Interviewer: How does a nanobody grip a site where exposed aromatic rings and a methionine lie among charged and polar side chains? The target is acetolactate synthase from Paracoccaceae, possibly just one domain of it.

Target sequence: MAVPSGQAVSLQDVIWNVPGPEGMTLRFRFLAPGIAPGGGVDFDTASADMQHLCDSFALPRIAAQGPHPEQVIISMSDVAVAFGEAAPEATQYFEAFRIEDGACIWEIY

Starting nanobody: QVQLQESGGGLVQPGGSLRLSCAASGSSISGYRVGWYRQPPGKQREWVATISIGGSTRYADSVKGRFAISRDNAKNTVYLQMNDLKPEDTAVYYCNADSPWSSSWGQGTQVTVSS

A model of the two together, with the target as the first chain:
Amino acid sequence: MAVPSGQAVSLQDVIWNVPGPEGMTLRFRFLAPGIAPGGGVDFDTASADMQHLCDSFALPRIAAQGPHPEQVIISMSDVAVAFGEAAPEATQYFEAFRIEDGACIWEIY
Amino acid sequence: QVQLQESGGGLVQPGGSLRLSCAASGSSISGYRVGWYRQPPGKQREWVATISIGGSTRYADSVKGRFAISRDNAKNTVYLQMNDLKPEDTAVYYCNADSPWSSSWGQGTQVTVSS
Repeated sequence: MAVPSGQAVSLQDVIWNVPGPEGMTLRFRFLAPGIAPGGGVDFDTASADMQHLCDSFALPRIAAQGPHPEQVIISMSDVAVAFGEAAPEATQYFEAFRIEDGACIWEIY
Repeated sequence: QVQLQESGGGLVQPGGSLRLSCAASGSSISGYRVGWYRQPPGKQREWVATISIGGSTRYADSVKGRFAISRDNAKNTVYLQMNDLKPEDTAVYYCNADSPWSSSWGQGTQVTVSS
């Protein structure tokens, strides 16, 4: 999917923090090989891409599903990592957002 | 990796107060966002409160003004102060230590609000 940096990005999975679509936190987890050391995508660049992914990818999907989460987490990993598994050699970034007036507003995690 | 243990639950009269503790081991709690959740009898687990890594707090509408979440990273512990307790607050309370990559849960502590 397209992001401002032009890096390759794909969705790994989507996780609620509790069962069902009415959870407090909805997490969109992406693969982005370019964030690896030496891959050319630093955190500031990835952060802009994650804002875009919240606005253009996550938000339309949340609106289609009904109830809003209180917080949306967008994350990137350079390699696929199972949720809950330790990945000390993976490079991983994330940002948190709330949904306000049809937009993702960045907030502290 | 992080292990969590809740304590401080019990039986209390309506209008009373309790303080729950969520003690972490195996890893520092300072790297985690921590939330309190509760499961009322016969219902699904529901969110109560969250404290960010930086200390910002958020609350479910049903507990705003009555509950306060706090963290003490030096003691590796997160607290939930519950005031003006009501029968509908009766539940098993769980803490959760969360990161983008993992989520760890405690075993739960029972809170019963009854006359």

Designer: It has to cover the greasy surfaces while giving any buried polar group a partner. The structures and outcomes here are model predictions, plausible but unverified by experiment. Numbering runs sequentially along each chain, without an antibody scheme.

Interviewer: The first design combines D98S and S102H in the binder's CDR3. What do the old residues touch?

Designer: Asp98 forms a salt bridge with target Arg27 and hydrogen bonds to target Tyr109, while Ser102 rests on target Gly84. The pair is predicted to diminish binding greatly, and no reliable pose emerges. Losing the salt bridge is a plausible cause, but the edits cannot be separated.

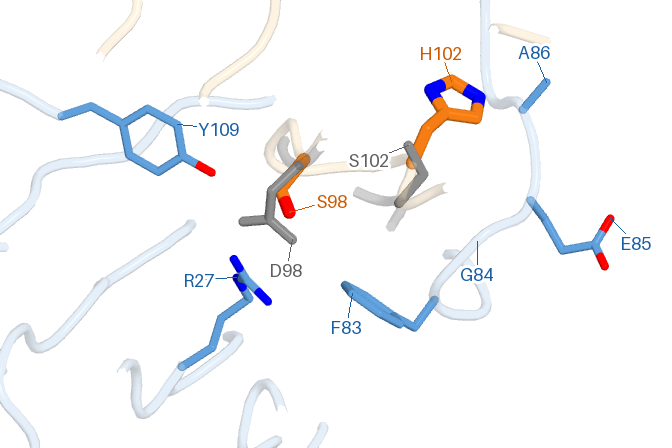
D98S and S102H laid onto the earlier pose near target Arg27, Gly84 and Tyr109, with old side chains gray, new ones orange and target residues blue. These views use one predicted model apiece and draw its polar contacts as dashes; the text counts only contacts that most of the models share.

Interviewer: What about D98N alone, from the same start?

Designer: It keeps the shape of the aspartate facing target Arg27 but removes its charge. Predicted affinity is far lower, again without a dependable pose. That suggests the arginine needs a negative partner, and a neutral amide is not enough.

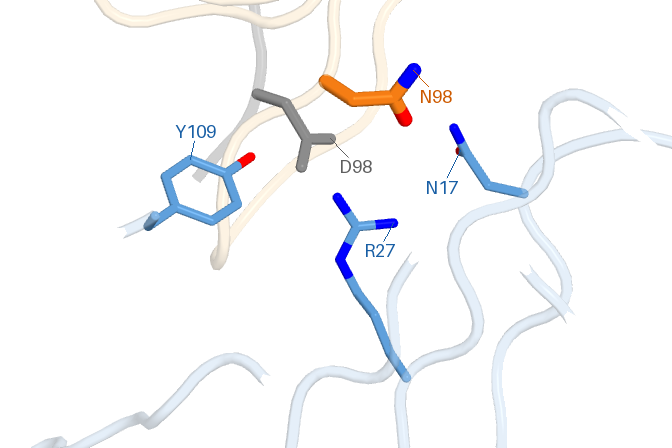
D98N with target Asn17, Arg27 and Tyr109.

Interviewer: And G54L, in CDR2?

Designer: Gly54 has no lasting contact with the target. The edit is predicted to boost binding, making this the best design so far. Leucine finds no steady partner either, so the contacts don't explain the gain.

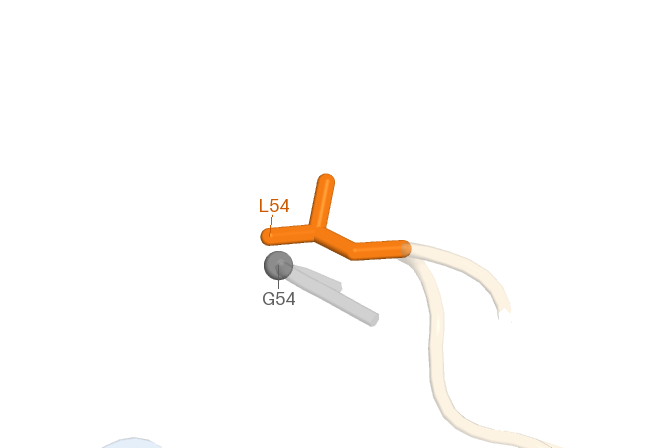
G54L, with no target residue close enough to be drawn.

Interviewer: Keeping Leu54, what does S52F do?

Designer: Ser52, also in CDR2, makes no consistent target contact. The edit is predicted to destabilize the complex. The ring only grazes target Pro21 and Tyr109, and the pose shifts. Binder Tyr37 and Trp105 come to rest on target Pro19, while binder Arg58 loses its salt bridge to target Glu70. The ring seems hard to accommodate in these surroundings.

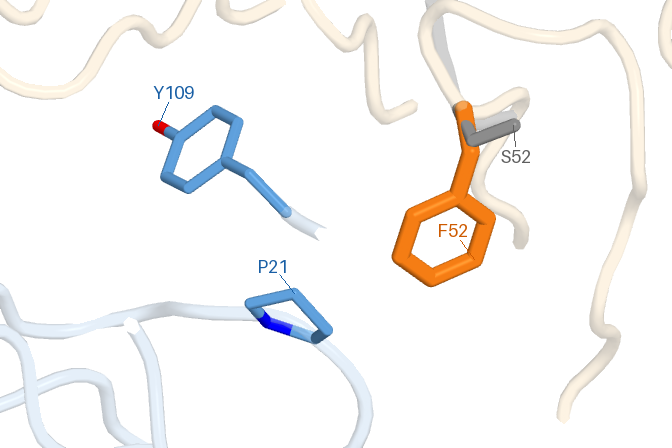
S52F with target Pro21 and Tyr109.

Interviewer: Suppose S52F comes together with R33Q.

Designer: Arg33, in CDR1, hydrogen bonds to target Thr25, Gln71 and Tyr109 and lies against that tyrosine, but sits near the like charge of target Arg27. Predicted affinity is higher, and both edits join the best design so far.

Gln33 keeps the Gln71 bond and the Tyr109 packing, and Phe52 now lies on target Met24. Binder Trp47 and Leu54 reach target Glu70 and Ile108 respectively, although CDR3 gives up hydrogen bonds to Tyr109. A shorter, neutral residue at 33 probably relieves repulsion and lets the ring settle. Without a design carrying only R33Q, Phe52's own contribution is uncertain.

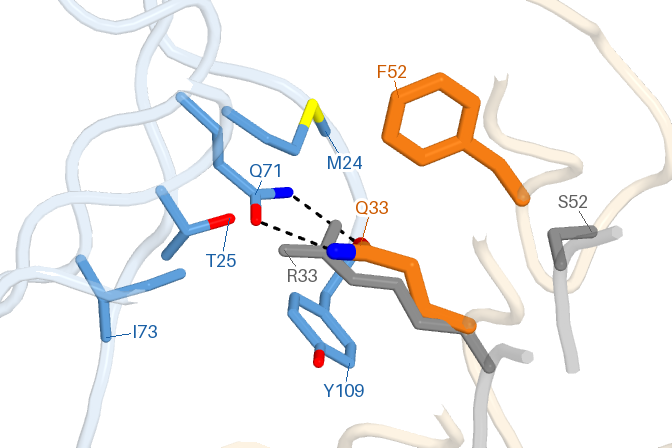
R33Q and S52F with target Met24, Thr25, Gln71, Ile73 and Tyr109.

Interviewer: From there, how does Q33M fare?

Designer: It replaces the amide that bonds to target Gln71 and covers Tyr109. The edit is predicted to diminish binding sharply, leaving no trustworthy pose. Methionine has similar reach but cannot donate a side-chain hydrogen bond, as both arginine and glutamine can.

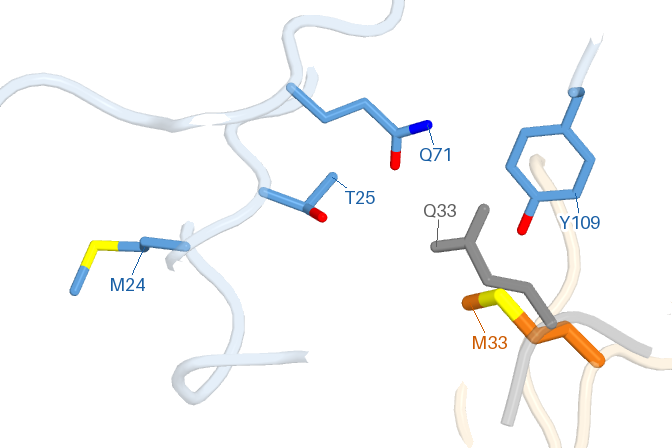
Q33M with target Met24, Thr25, Gln71 and Tyr109.

Interviewer: What happens with P100E, in CDR3?

Designer: Pro100 nestles against target Phe94 and Tyr109. Predicted affinity is much lower, and the binder has no convincing placement. Although target Arg27 is nearby, glutamate probably suits this aromatic surface poorly, and it also removes proline's restraint on the loop.

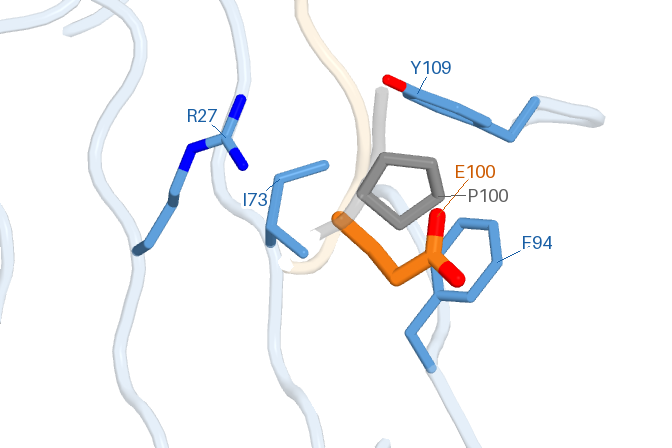
P100E with target Arg27, Ile73, Phe94 and Tyr109.

Interviewer: How about I53P with S103T?

Designer: Ile53 leans on target Tyr109, and Ser103 on target Phe83. Together the edits are predicted to destabilize the complex strongly. The new residues keep those partners, but the binder's framework loses contact between Arg45 and target Val18, and between Trp47 and target Glu70. Either edit might alter how the binder sits.

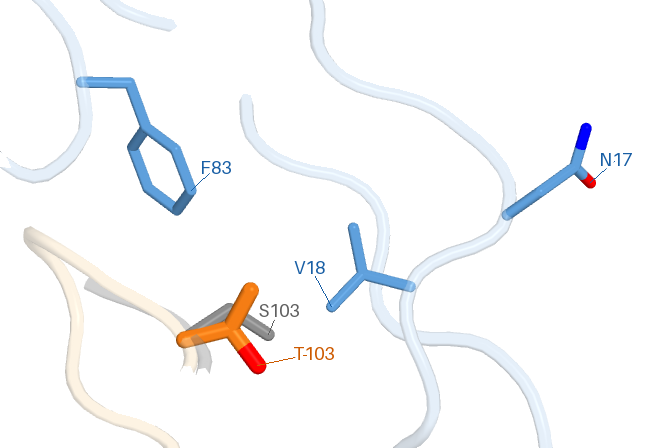
S103T with target Asn17, Val18 and Phe83.

Interviewer: And I53R with N96H?

Designer: Ile53 again starts on target Tyr109, while Asn96 just brushes target Asn17. Predicted affinity is far lower. Arg53 hydrogen bonds to the Tyr109 backbone and His96 presses on Asn17. Other contacts appear too, but binder Trp47 and Leu54 leave target Glu70 and Ile108. The new polar contacts may not repay the lost packing, though neither edit can be singled out.

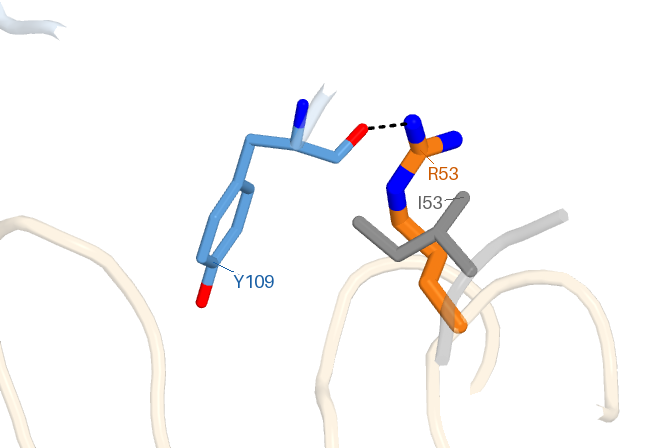
I53R with target Tyr109.

Interviewer: What does S103Y do by itself?

Designer: It puts a ring where serine meets target Phe83. This is predicted to diminish binding. Tyr103 touches both Phe83 and target Asn17, and hydrogen bonds appear from binder Gln33 to target Thr25 and from the Pro100 backbone to target Arg27. Those gains don't account for the decline; perhaps the bulk carries a cost.

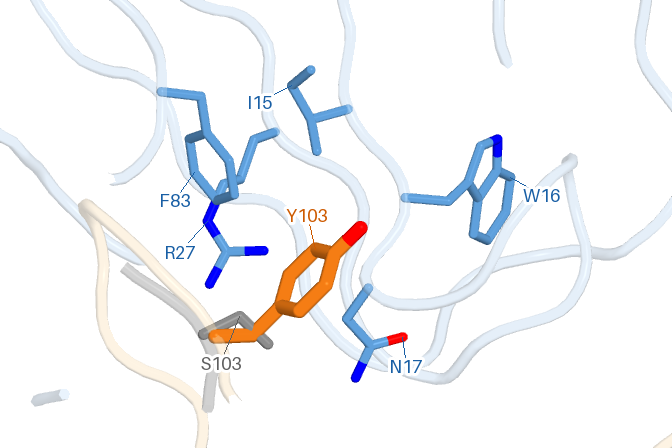
S103Y with target Ile15, Trp16, Asn17, Arg27 and Phe83.

Interviewer: What about S99T?

Designer: Ser99 hydrogen bonds to target Arg27 through its backbone. The edit is predicted to stabilize the complex, so Thr99 enters the best design so far. That bond remains, and the backbone of binder Pro100 also engages Arg27, though binder Glu46 now approaches the like charge of target Glu22. Threonine may steady the loop with its branch while preserving a small hydroxyl side chain.

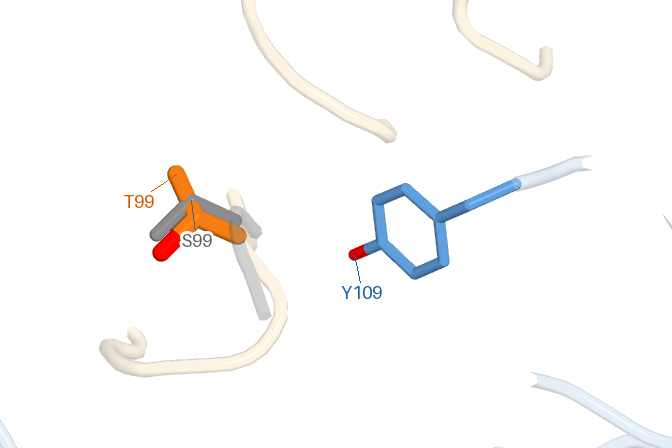
S99T with target Tyr109.

Interviewer: With Thr99 in place, what follows from S102G?

Designer: Ser102 only skims target Arg27, Phe83 and Gly84. Predicted affinity is much lower with glycine. It still skims Phe83 and Gly84, but binder Pro100 loses its backbone bond to Arg27. Added flexibility likely disturbs the loop, so even a lightly touching residue can matter.

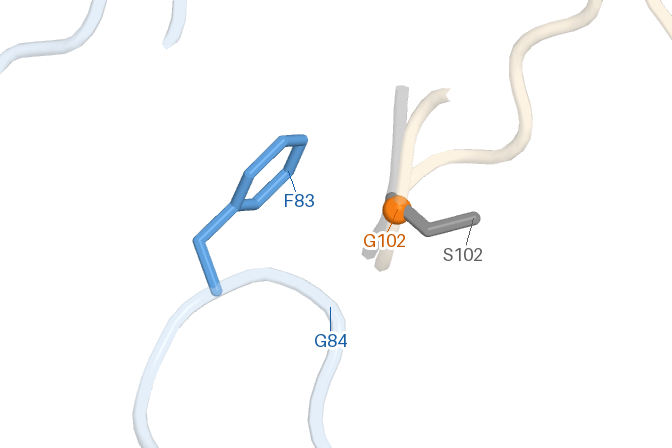
S102G with target Phe83 and Gly84.

Interviewer: And P100G?

Designer: Pro100 now combines its backbone bond to target Arg27 with packing against Phe94 and Tyr109. The edit is predicted to destabilize the complex severely, and no credible pose results. Glycine presumably sacrifices both the nonpolar surface and the rigidity.

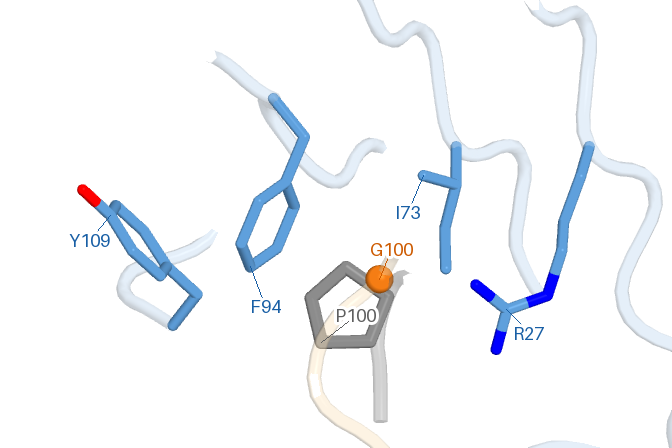
P100G with target Arg27, Ile73, Phe94 and Tyr109.

Interviewer: How do T99F and S103V do together?

Designer: Thr99 holds target Arg27 by its backbone, and Ser103 touches target Phe83. The combination is predicted to diminish binding greatly. Both contacts survive, and binder Asp98 gains hydrogen bonds to target Asn17 and Tyr109, but binder Tyr37 stops packing against Asn17. Larger, greasier residues may distort the loop, with each edit's share unknown.

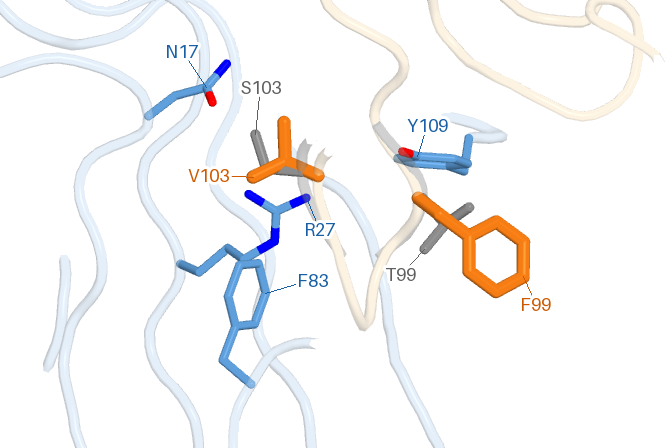
T99F and S103V with target Asn17, Arg27, Phe83 and Tyr109.

Interviewer: What about W101H?

Designer: Trp101 spreads across target Ser75, Gln92, Tyr93 and Phe94, and its backbone bonds to that of target Gly84. Predicted affinity is far lower, with no settled pose. Histidine's smaller, more polar ring probably cannot cover this stretch of strands.

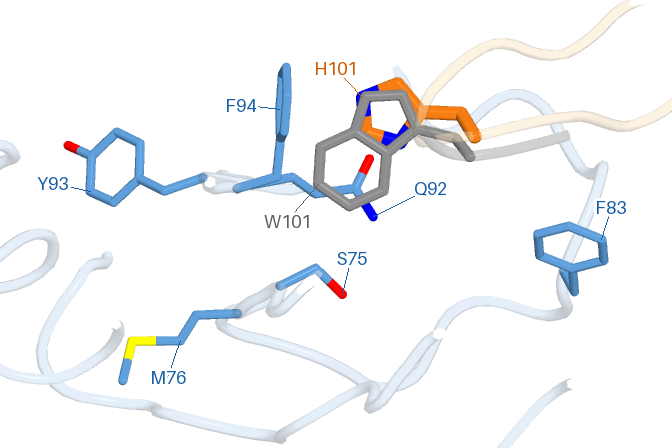
W101H laid onto the earlier pose, with target Ser75, Gln92, Tyr93 and Phe94.

Interviewer: And P100L with S102K?

Designer: These replace the proline on target Phe94 and Tyr109 and the serine at the edge of target Arg27, Phe83 and Gly84. They are predicted to destabilize the complex badly, and the pose becomes unreliable. Leucine could loosen the loop, or lysine could repel Arg27; the pair cannot tell us which.

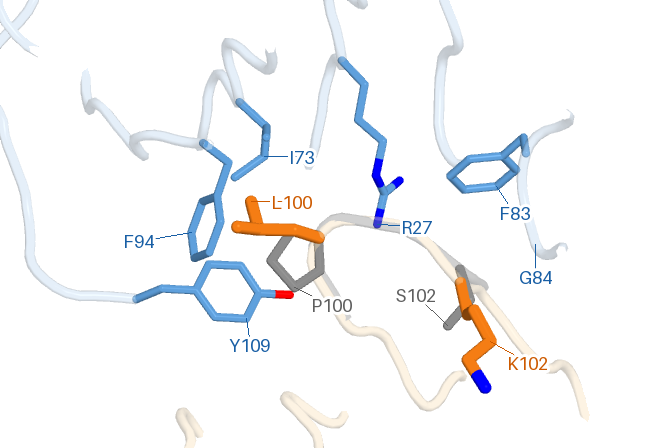
P100L and S102K laid onto the earlier pose, with target Arg27, Phe83, Phe94 and Tyr109.

Interviewer: What does T99I do?

Designer: It keeps the branching of the threonine whose backbone binds target Arg27, but swaps the hydroxyl for an ethyl group. Predicted affinity is much lower, without a dependable pose. Branching alone seems insufficient: the position probably needs the hydroxyl or the small size that serine and threonine share.

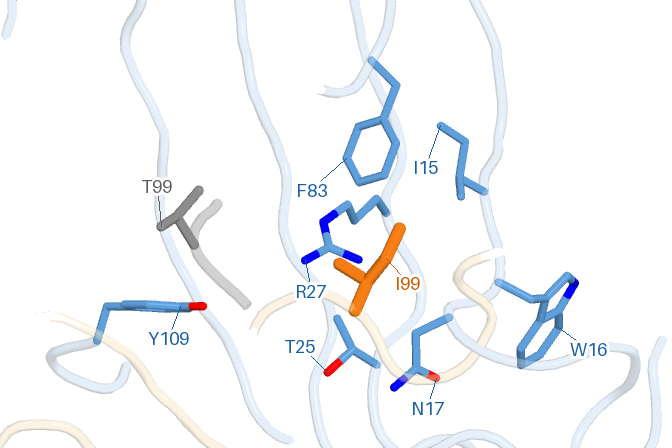
T99I laid onto the earlier pose, with target Asn17, Arg27, Phe83 and Tyr109.

Interviewer: And P100I on its own?

Designer: It offers target Phe94 and Tyr109 another hydrocarbon in place of proline's ring. The edit is predicted to diminish binding sharply, and no reliable placement is found. Taken with the other replacements here, this suggests that proline's compact shape and backbone restraint matter beyond simple hydrophobicity.

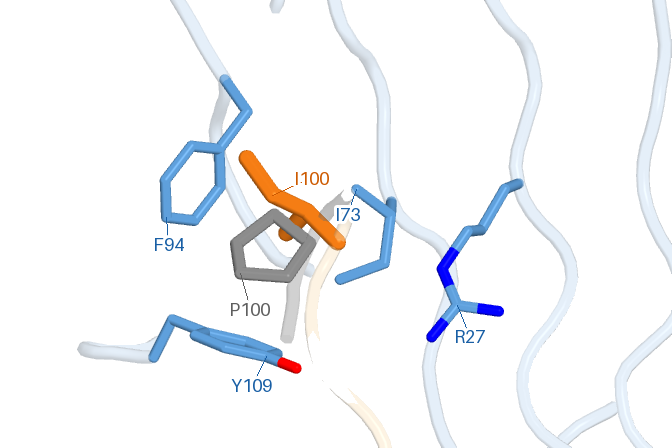
P100I with target Arg27, Ile73, Phe94 and Tyr109.

Interviewer: What about Q33E?

Designer: Gln33 bonds to target Gln71 and lies against Tyr109, and glutamate has nearly the same shape. Predicted affinity is far lower, with no trustworthy pose. Like methionine, glutamate lacks a side-chain donor, and burying its charge may add a penalty.

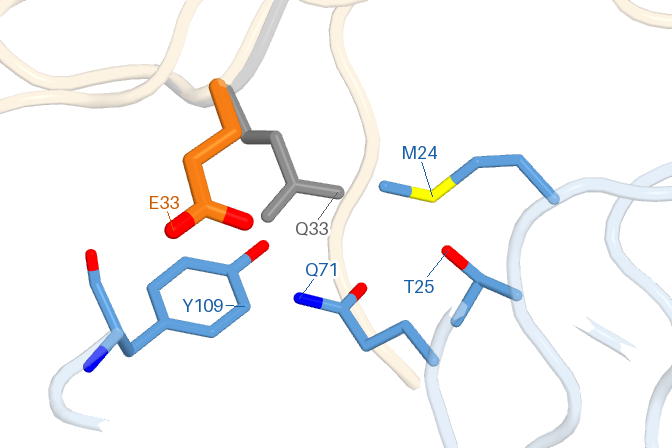
Q33E laid onto the earlier pose, with target Met24, Thr25, Gln71 and Tyr109.

Interviewer: Which design comes out best overall?

Designer: The one carrying R33Q, S52F, G54L and S99T. Its predicted affinity is far higher than the starting nanobody's, and its interface is modelled with confidence.

Final sequence: QVQLQESGGGLVQPGGSLRLSCAASGSSISGYQVGWYRQPPGKQREWVATIFILGSTRYADSVKGRFAISRDNAKNTVYLQMNDLKPEDTAVYYCNADTPWSSSWGQGTQVTVSS

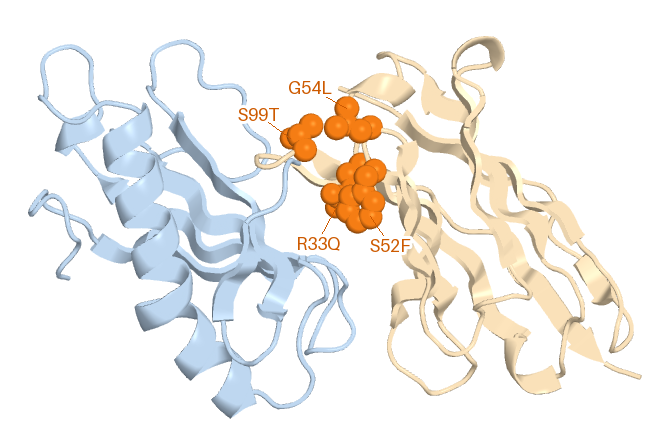
The whole final complex, with the target pale blue, the binder pale orange and side chains that differ from the start as orange spheres.

Interviewer: So what does this target want from a binder?

Designer: The predictions favor a precisely shaped CDR3. That means a negative Asp98 against target Arg27, a small hydroxyl residue at 99, preferably threonine, and a rigid Pro100 on target Phe94 and Tyr109. The broad ring of Trp101 covers the target strands around Ser75 and Tyr93, and serine remains the preferred choice at 102 and 103.

Beside that loop, they favor a neutral hydrogen-bond donor, Gln33, facing target Gln71, paired with Phe52 on target Met24. Nonpolar Ile53 and Leu54 cover target Tyr109 and Ile108. The framework adds support that no edit tests directly, with Tyr37 and Trp47 on target Met24 and Arg58 forming salt bridges to target Glu70 and Glu107.

They argue against neutralizing Asp98, replacing Pro100, shrinking Trp101, putting glycine at 102 or adding bulk at 99 or 103. Position 33 should not lose its donor, and Phe52 is best avoided while Arg33 remains.